A nanobody against a CASTOR ACT domain-containing protein

The binder covers a largely nonpolar surface of a CASTOR ACT domain-containing protein, where several strands meet a short helix. Loops carrying acidic side chains border the site.

Target sequence: MARMTLAVHSQLYSIHSFSPDASIAAEIFQQDMFFVGKTKDELSVVVPAELNLDSLEEESNWRCIEVIGPLGFSMTGILASVSGALADADISIFAISTFDTDYILVKRDKLSKAIIALKKKNYQITEY

Starting nanobody sequence: QVQLAESGGGLVQAGGSLRLSCAASGRTFSIYFMGWFRQAPGKERDFVAGIIVGLGLIYYADSVKGRFTITRDNYKNTLYLQMDSLKPEDTAVYYCKGQLHREGEPGMEDVWGQGTLVTVSS

Folding the sequences together gives this model.
Amino acid sequence: MARMTLAVHSQLYSIHSFSPDASIAAEIFQQDMFFVGKTKDELSVVVPAELNLDSLEEESNWRCIEVIGPLGFSMTGILASVSGALADADISIFAISTFDTDYILVKRDKLSKAIIALKKKNYQITEY
Amino acid sequence: QVQLAESGGGLVQAGGSLRLSCAASGRTFSIYFMGWFRQAPGKERDFVAGIIVGLGLIYYADSVKGRFTITRDNYKNTLYLQMDSLKPEDTAVYYCKGQLHREGEPGMEDVWGQGTLVTVSS
């Protein structure tokens, strides 16, 4: 029996860093998929790779693995489990947790290895 | 199916105020983002103000900072835009957008309302 379903997004994403007081470009909010994280020291934005932003730093070529399935408090620790499986395979991640689910980004050139590692841990993988 | 319905537009004199509402209806859903956009005649649709719902992060376009206030009633799933000190350049059709998480399915869904007209006369 599979633990959970994980969906691999087909598009590439970029991670951008801005100063914490930077204005957010309006086109970010127009994207179909975006994530914003803010601290006292940093404004971090995740967007589809085709969007060009004037950021202080950019890390390109990320693919997204989204946790799917029956979500709720019974699924607590899923991020720890998925990230642990990827860590065991020596794959670096960038994790995004929302109220409803987790998104795990891996570099494009590590995606095949990531999928193998997750399948070995009994996760079901689908394409999105 | 989720639907967004805007209301509260109308004709107002410069310096006046209006309050827009955006009611979300339909199936139970998780909202990541809700926001207001506007489109003046002959122009592209521009961002006005938005909320990252779970985080409570609020952002405004520079042109409306200090004059507009975005709020959300979590209980009613209703987004508001209080518009004060209105100027003729605020004249536009105002659209509500939601970015919603789909339970049991990957990705998010973008939902737009049909718009409400705001006209600011000098």

Residues are numbered sequentially along each chain, without an antibody numbering scheme. All structures and binding outcomes here come from computer prediction rather than measurement. Each step mutates the incumbent, the best design so far, and is judged against it.

Step 1. The first mutation is tyrosine 59 to phenylalanine in CDR2, where the tyrosine rests against target Ile24 and Phe29. The variant comes out far ahead in the prediction and becomes the incumbent. Phe59 keeps both contacts and adds target Val36 and Leu43, while binder Asp62 gains a hydrogen bond to target Ser23. Without its hydroxyl, the ring probably settles more easily among these hydrocarbon side chains.

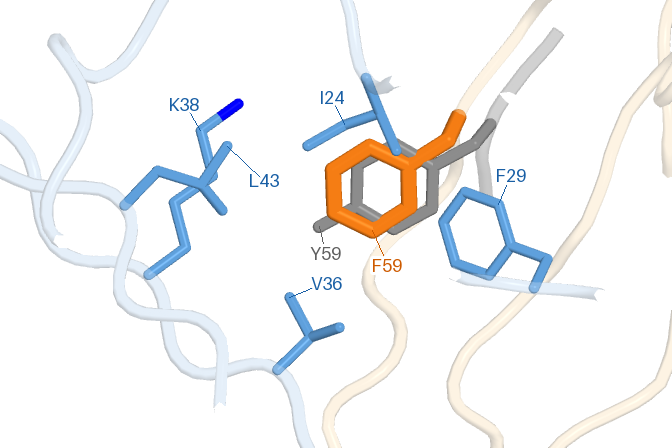
Tyrosine 59 to phenylalanine, with the old side chain gray, the new one orange, and target Ile24, Phe29, Val36, Lys38 and Leu43 blue. Dashes in these pictures mark polar contacts in a single prediction; the text counts only contacts that most of the models share.

Step 2. Phenylalanine 29 to asparagine in CDR1 accompanies histidine 101 to serine in CDR3. The phenylalanine has no lasting target contact, and the histidine lies against target Asp100 and Thr101. The calculation favors the pair, and both are carried forward. Asn29 meets target Phe99, Ser101 hydrogen-bonds to target Asp100, and binder Arg27 forms a salt bridge with that aspartate. Binder Gln99 gains a hydrogen bond to the target Gln31 backbone, although the new Leu43 and Ser23 contacts lapse. Better polar pairing around Asp100 may explain the gain, which cannot be assigned to either mutation alone.

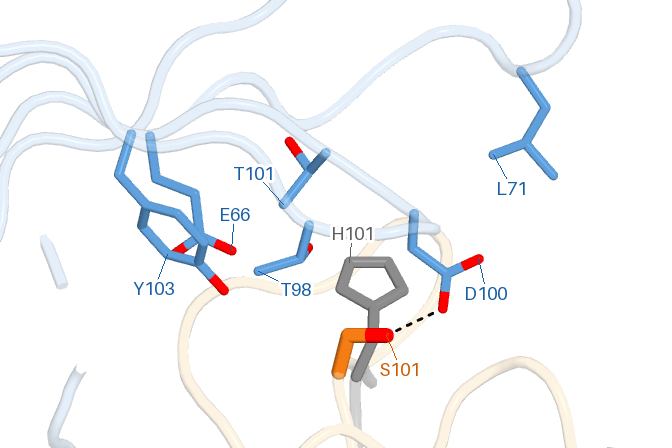
Histidine 101 to serine, with target Thr98, Asp100, Thr101 and Tyr103.

Step 3. Aspartate 110 to alanine alters a CDR3 residue lying near target Asp32. This design comes out ahead in the prediction and takes over as incumbent. Ala110 has no regular partner, and binder Gln99 loses its bond to target Gln31. The likely benefit is relief of repulsion between two negative charges.

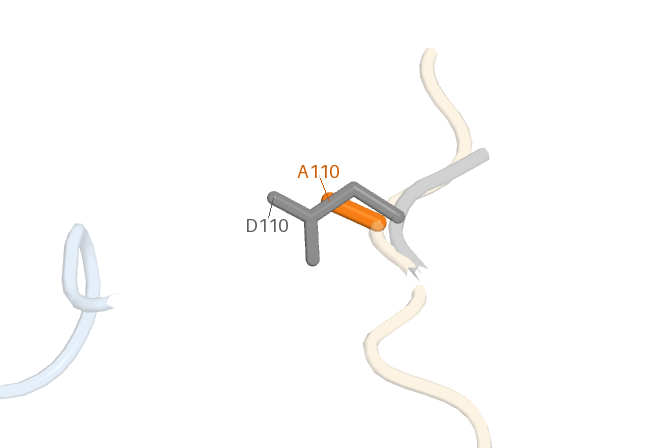
Aspartate 110 to alanine, with no target residue close enough to be drawn.

Step 4. Tyrosine 32 to asparagine in CDR1 is combined with isoleucine 52 to leucine in CDR2. The tyrosine contacts target Phe34, Phe35 and Thr98 and hydrogen-bonds to the backbone of Val36, a residue the isoleucine also touches. The pair falls far behind in the prediction. Leu52 still meets Val36, but Asn32 retains only Thr98, and new contacts elsewhere do not compensate. Loss of the aromatic ring is a plausible cause, though the leucine may contribute.

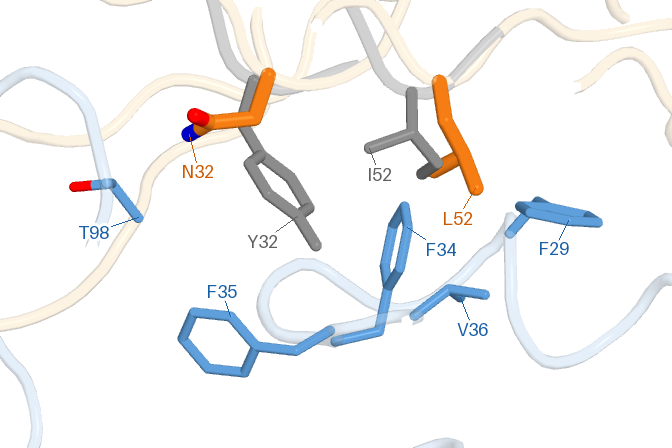
Tyrosine 32 to asparagine and isoleucine 52 to leucine, with target Phe34, Phe35, Val36 and Thr98.

Step 5. Phenylalanine 33 to tyrosine adds a hydroxyl to a CDR1 ring seated against target Phe29 and Phe34. The calculation strongly disfavors it. Tyr33 has the same partners, so the contacts leave the result unexplained. The hydroxyl may be crowded, or buried without a hydrogen-bonding partner.

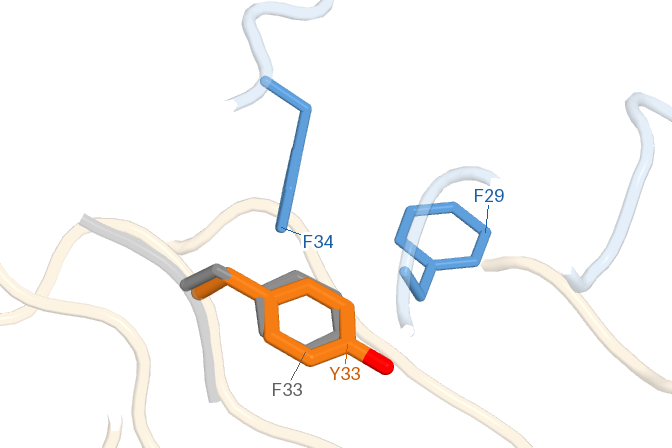
Phenylalanine 33 to tyrosine, with target Phe29 and Phe34.

Step 6. In CDR3, glycine 104 to methionine replaces a residue that only grazes target Ile68 and Leu71. The variant comes out behind in the prediction. Met104 reaches target Pro70, and binder Lys97 gains a hydrogen bond to the target Gln31 backbone. These additions do not account for the decline, which may reflect a loop that needs glycine's flexibility.

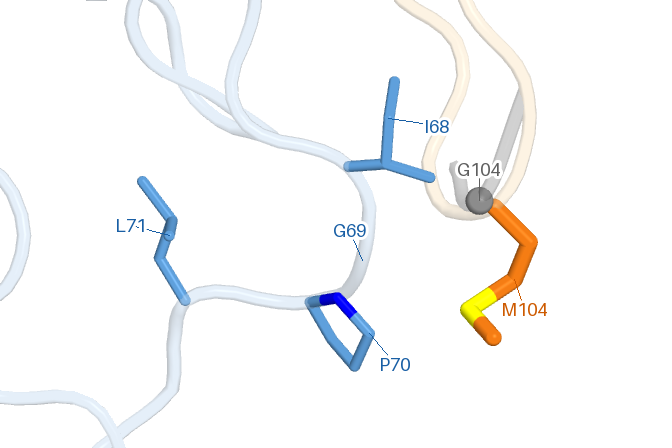
Glycine 104 to methionine, with target Ile68, Gly69, Pro70 and Leu71.

Step 7. Tyrosine 32 to proline changes, on its own, the ring that spans target Phe34, Phe35 and Thr98 and bonds to the Val36 backbone. The prediction puts it far behind. Pro32 holds none of these contacts, although binder Ser30 now meets target Phe99 and binder Lys97 bonds to target Gln31. Proline may also distort CDR1, but the common thread with step 4 is the loss of tyrosine's broad face and hydrogen bond.

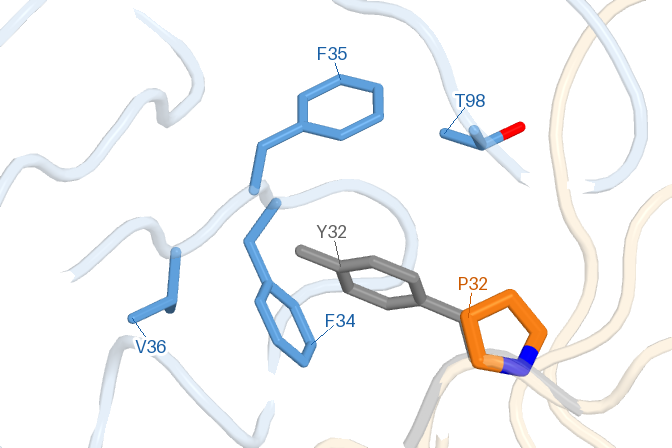
Tyrosine 32 to proline, with target Phe34, Phe35, Val36 and Thr98.

Step 8. Glutamine 99 to arginine and methionine 108 to phenylalanine both fall in CDR3. The glutamine hydrogen-bonds to the backbone of target Asp32 and touches Phe34, while the methionine lies against target Met33 and Phe35. Together they are heavily disfavored by the calculation. No reliable binding arrangement emerges, so new contacts cannot be described. Either larger side chain could crowd the interface.

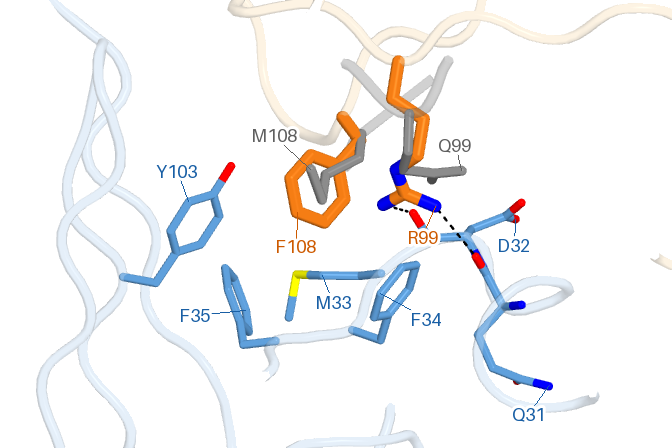
Glutamine 99 to arginine and methionine 108 to phenylalanine, with target Asp32, Met33, Phe34 and Phe35.

Step 9. Isoleucine 52 to phenylalanine enlarges the CDR2 side chain that meets target Val36. The design comes out far behind in the prediction, and its position on the target becomes uncertain. The space beside Val36 may be too small for a rigid ring.

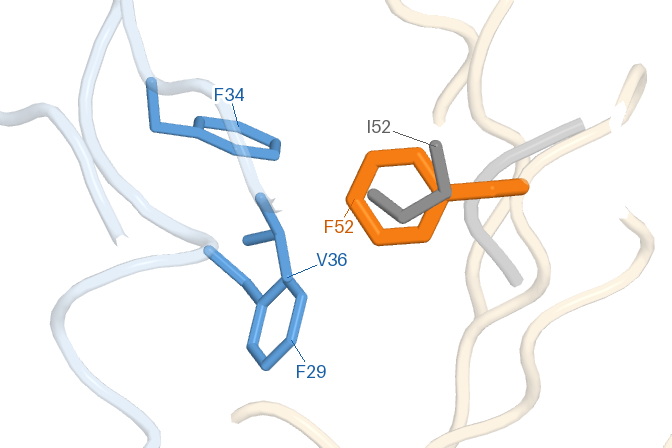
Isoleucine 52 to phenylalanine, with target Phe29, Phe34 and Val36.

Step 10. Phenylalanine 59 to tyrosine and serine 101 to histidine restore two starting residues. In the incumbent, Phe59 touches target Ile24, Phe29, Val36 and, once again, Leu43, while Ser101 hydrogen-bonds to target Asp100. The calculation disfavors the reversal. Tyr59 misses Leu43, and binder Asn29 leaves target Phe99. His101 still touches Asp100 but hydrogen-bonds to target Thr98 and Tyr103 instead. The result agrees with step 1, though it does not separate the two mutations.

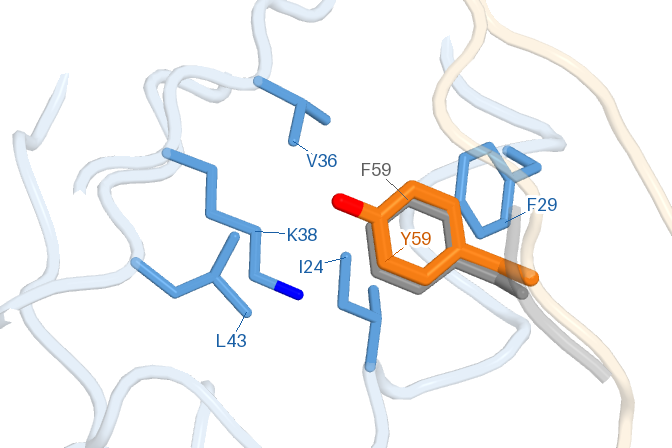
Phenylalanine 59 to tyrosine, with target Ile24, Phe29, Val36, Lys38 and Leu43.

Step 11. Glutamate 105 to tyrosine changes a CDR3 residue in marginal contact with target Glu66 and Ile68. In the prediction, it trails the incumbent. Tyr105 is just as peripheral, and the contacts offer no explanation for the setback.

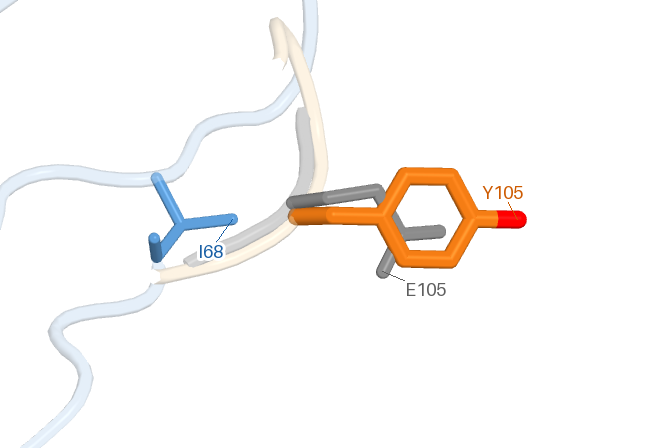
Glutamate 105 to tyrosine, with target Ile68.

Step 12. Arginine 27 to lysine keeps the positive charge of the CDR1 residue that forms a salt bridge with target Asp100. The prediction comes out about level, and the incumbent stays. Lys27 makes no persistent contact, while binder Ser30 gains a hydrogen bond to Asp100. The salt bridge appears dispensable, perhaps because another polar partner takes its place.

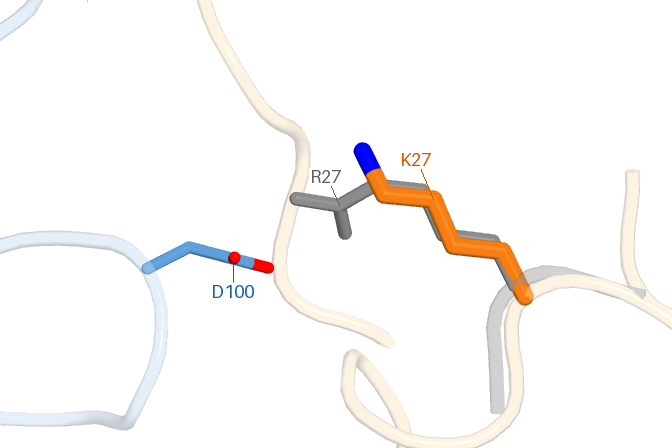
Arginine 27 to lysine, with target Asp100.

Step 13. Phenylalanine 33 to valine in CDR1 is paired with leucine 55 to isoleucine in CDR2. The ring contacts target Phe29 and Phe34, whereas the leucine just brushes target Val36 and Gly37. The calculation strongly disfavors this variant and cannot place it with confidence. Valine could leave a gap between the target's rings, which with step 5 suggests a closely fitted site, but the isoleucine's share is unknown.

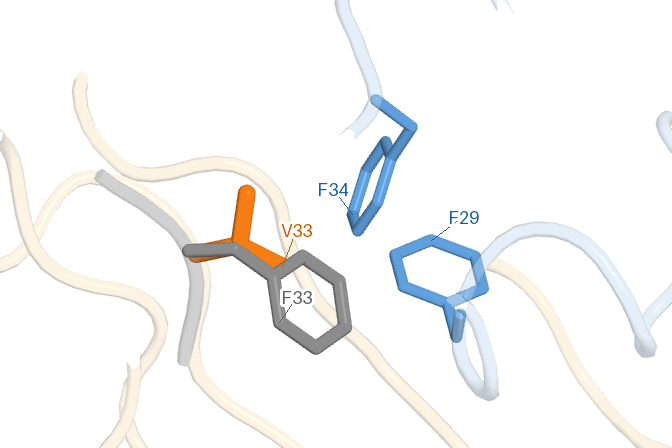
Phenylalanine 33 to valine, with target Phe29 and Phe34.

Step 14. Glycine 107 to valine adds a side chain where the CDR3 backbone hydrogen-bonds to target Glu66. The variant lands far behind in the prediction, with no dependable model of the complex. A branched side chain probably obstructs this close approach or strains the loop.

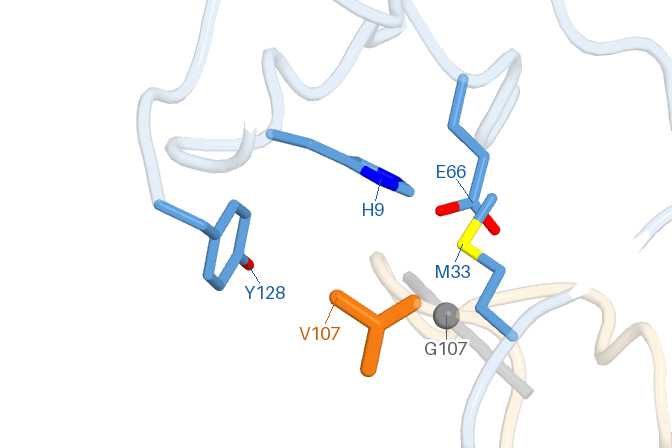
Glycine 107 to valine, with target His9, Met33, Glu66 and Tyr128.

Step 15. Serine 30 to glutamate in CDR1 comes with methionine 108 to asparagine in CDR3. The serine lightly touches target Asp100, and the methionine contacts target Met33 and Phe35. The combination is greatly disfavored by the calculation, and its placement is unresolved. Glutamate could repel Asp100, asparagine could be too short and polar for its neighbors, or both effects could apply.

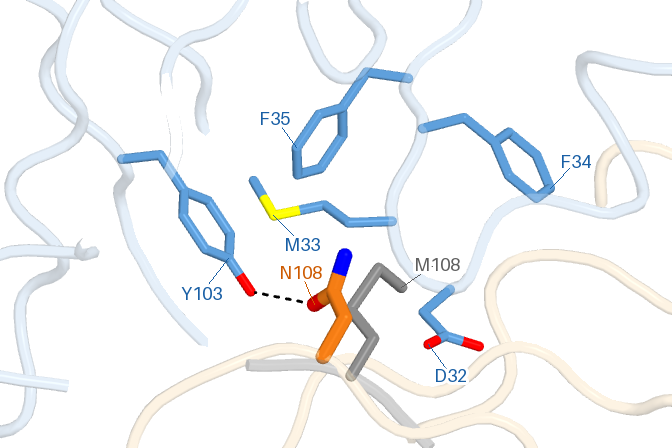
Methionine 108 to asparagine, with target Asp32, Met33, Phe34, Phe35 and Tyr103.

Step 16. Methionine 108 to leucine keeps a nonpolar side chain against target Met33 and Phe35. It comes out behind in the prediction. Leu108 retains both partners, so the contacts alone give no reason. Methionine's flexible, unbranched chain may simply fit best, which would also agree with steps 8 and 15.

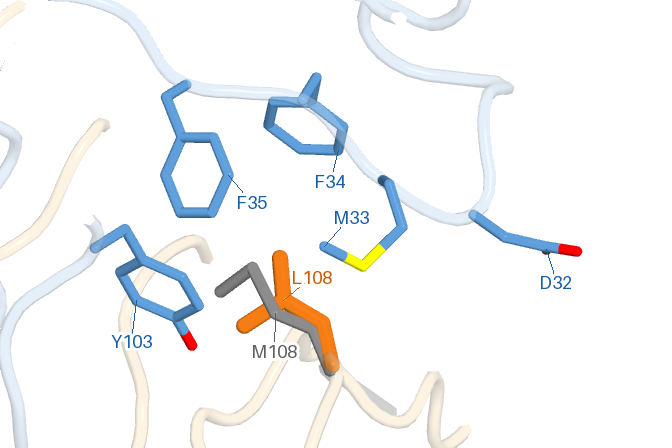
Methionine 108 to leucine, with target Asp32, Met33, Phe34, Phe35 and Tyr103.

The best design overall is the incumbent from step 3. It carries tyrosine 59 to phenylalanine, phenylalanine 29 to asparagine, histidine 101 to serine and aspartate 110 to alanine. It comes out far ahead of the starting nanobody in the prediction, with a confidently modelled interface.

Final nanobody sequence: QVQLAESGGGLVQAGGSLRLSCAASGRTNSIYFMGWFRQAPGKERDFVAGIIVGLGLIFYADSVKGRFTITRDNYKNTLYLQMDSLKPEDTAVYYCKGQLSREGEPGMEAVWGQGTLVTVSS

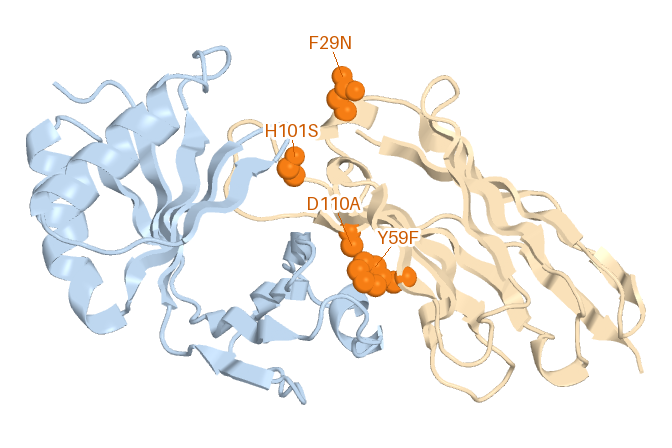
The final complex, with the target pale blue, the binder pale orange and the side chains that differ from the start as orange spheres.

The predictions favor a closely fitted nonpolar cover for target Phe29, Phe34, Phe35 and Val36. On the binder, this means phenylalanine at 33 and 59, tyrosine at 32 with its bond to the target backbone, a compact aliphatic residue at 52 and methionine at 108. Binder Phe37 and Phe47 in the framework also contact target Phe29, and binder Pro106 meets target Ala7, Ile68 and Tyr128, although these positions are untested.

At the acidic border, the predictions favor polar partners for target Asp100, as in the design with Asn29 and Ser101, and a neutral residue at binder position 110 near target Asp32. Arginine and lysine serve about equally at binder position 27. The changes to avoid, by the same calculations, are a hydroxyl on the binder's rings at 33 or 59, loss of its ring at 32, a ring at 52 or 105, bulk in place of its glycines at 104 and 107, and negative charge close to the target's aspartates.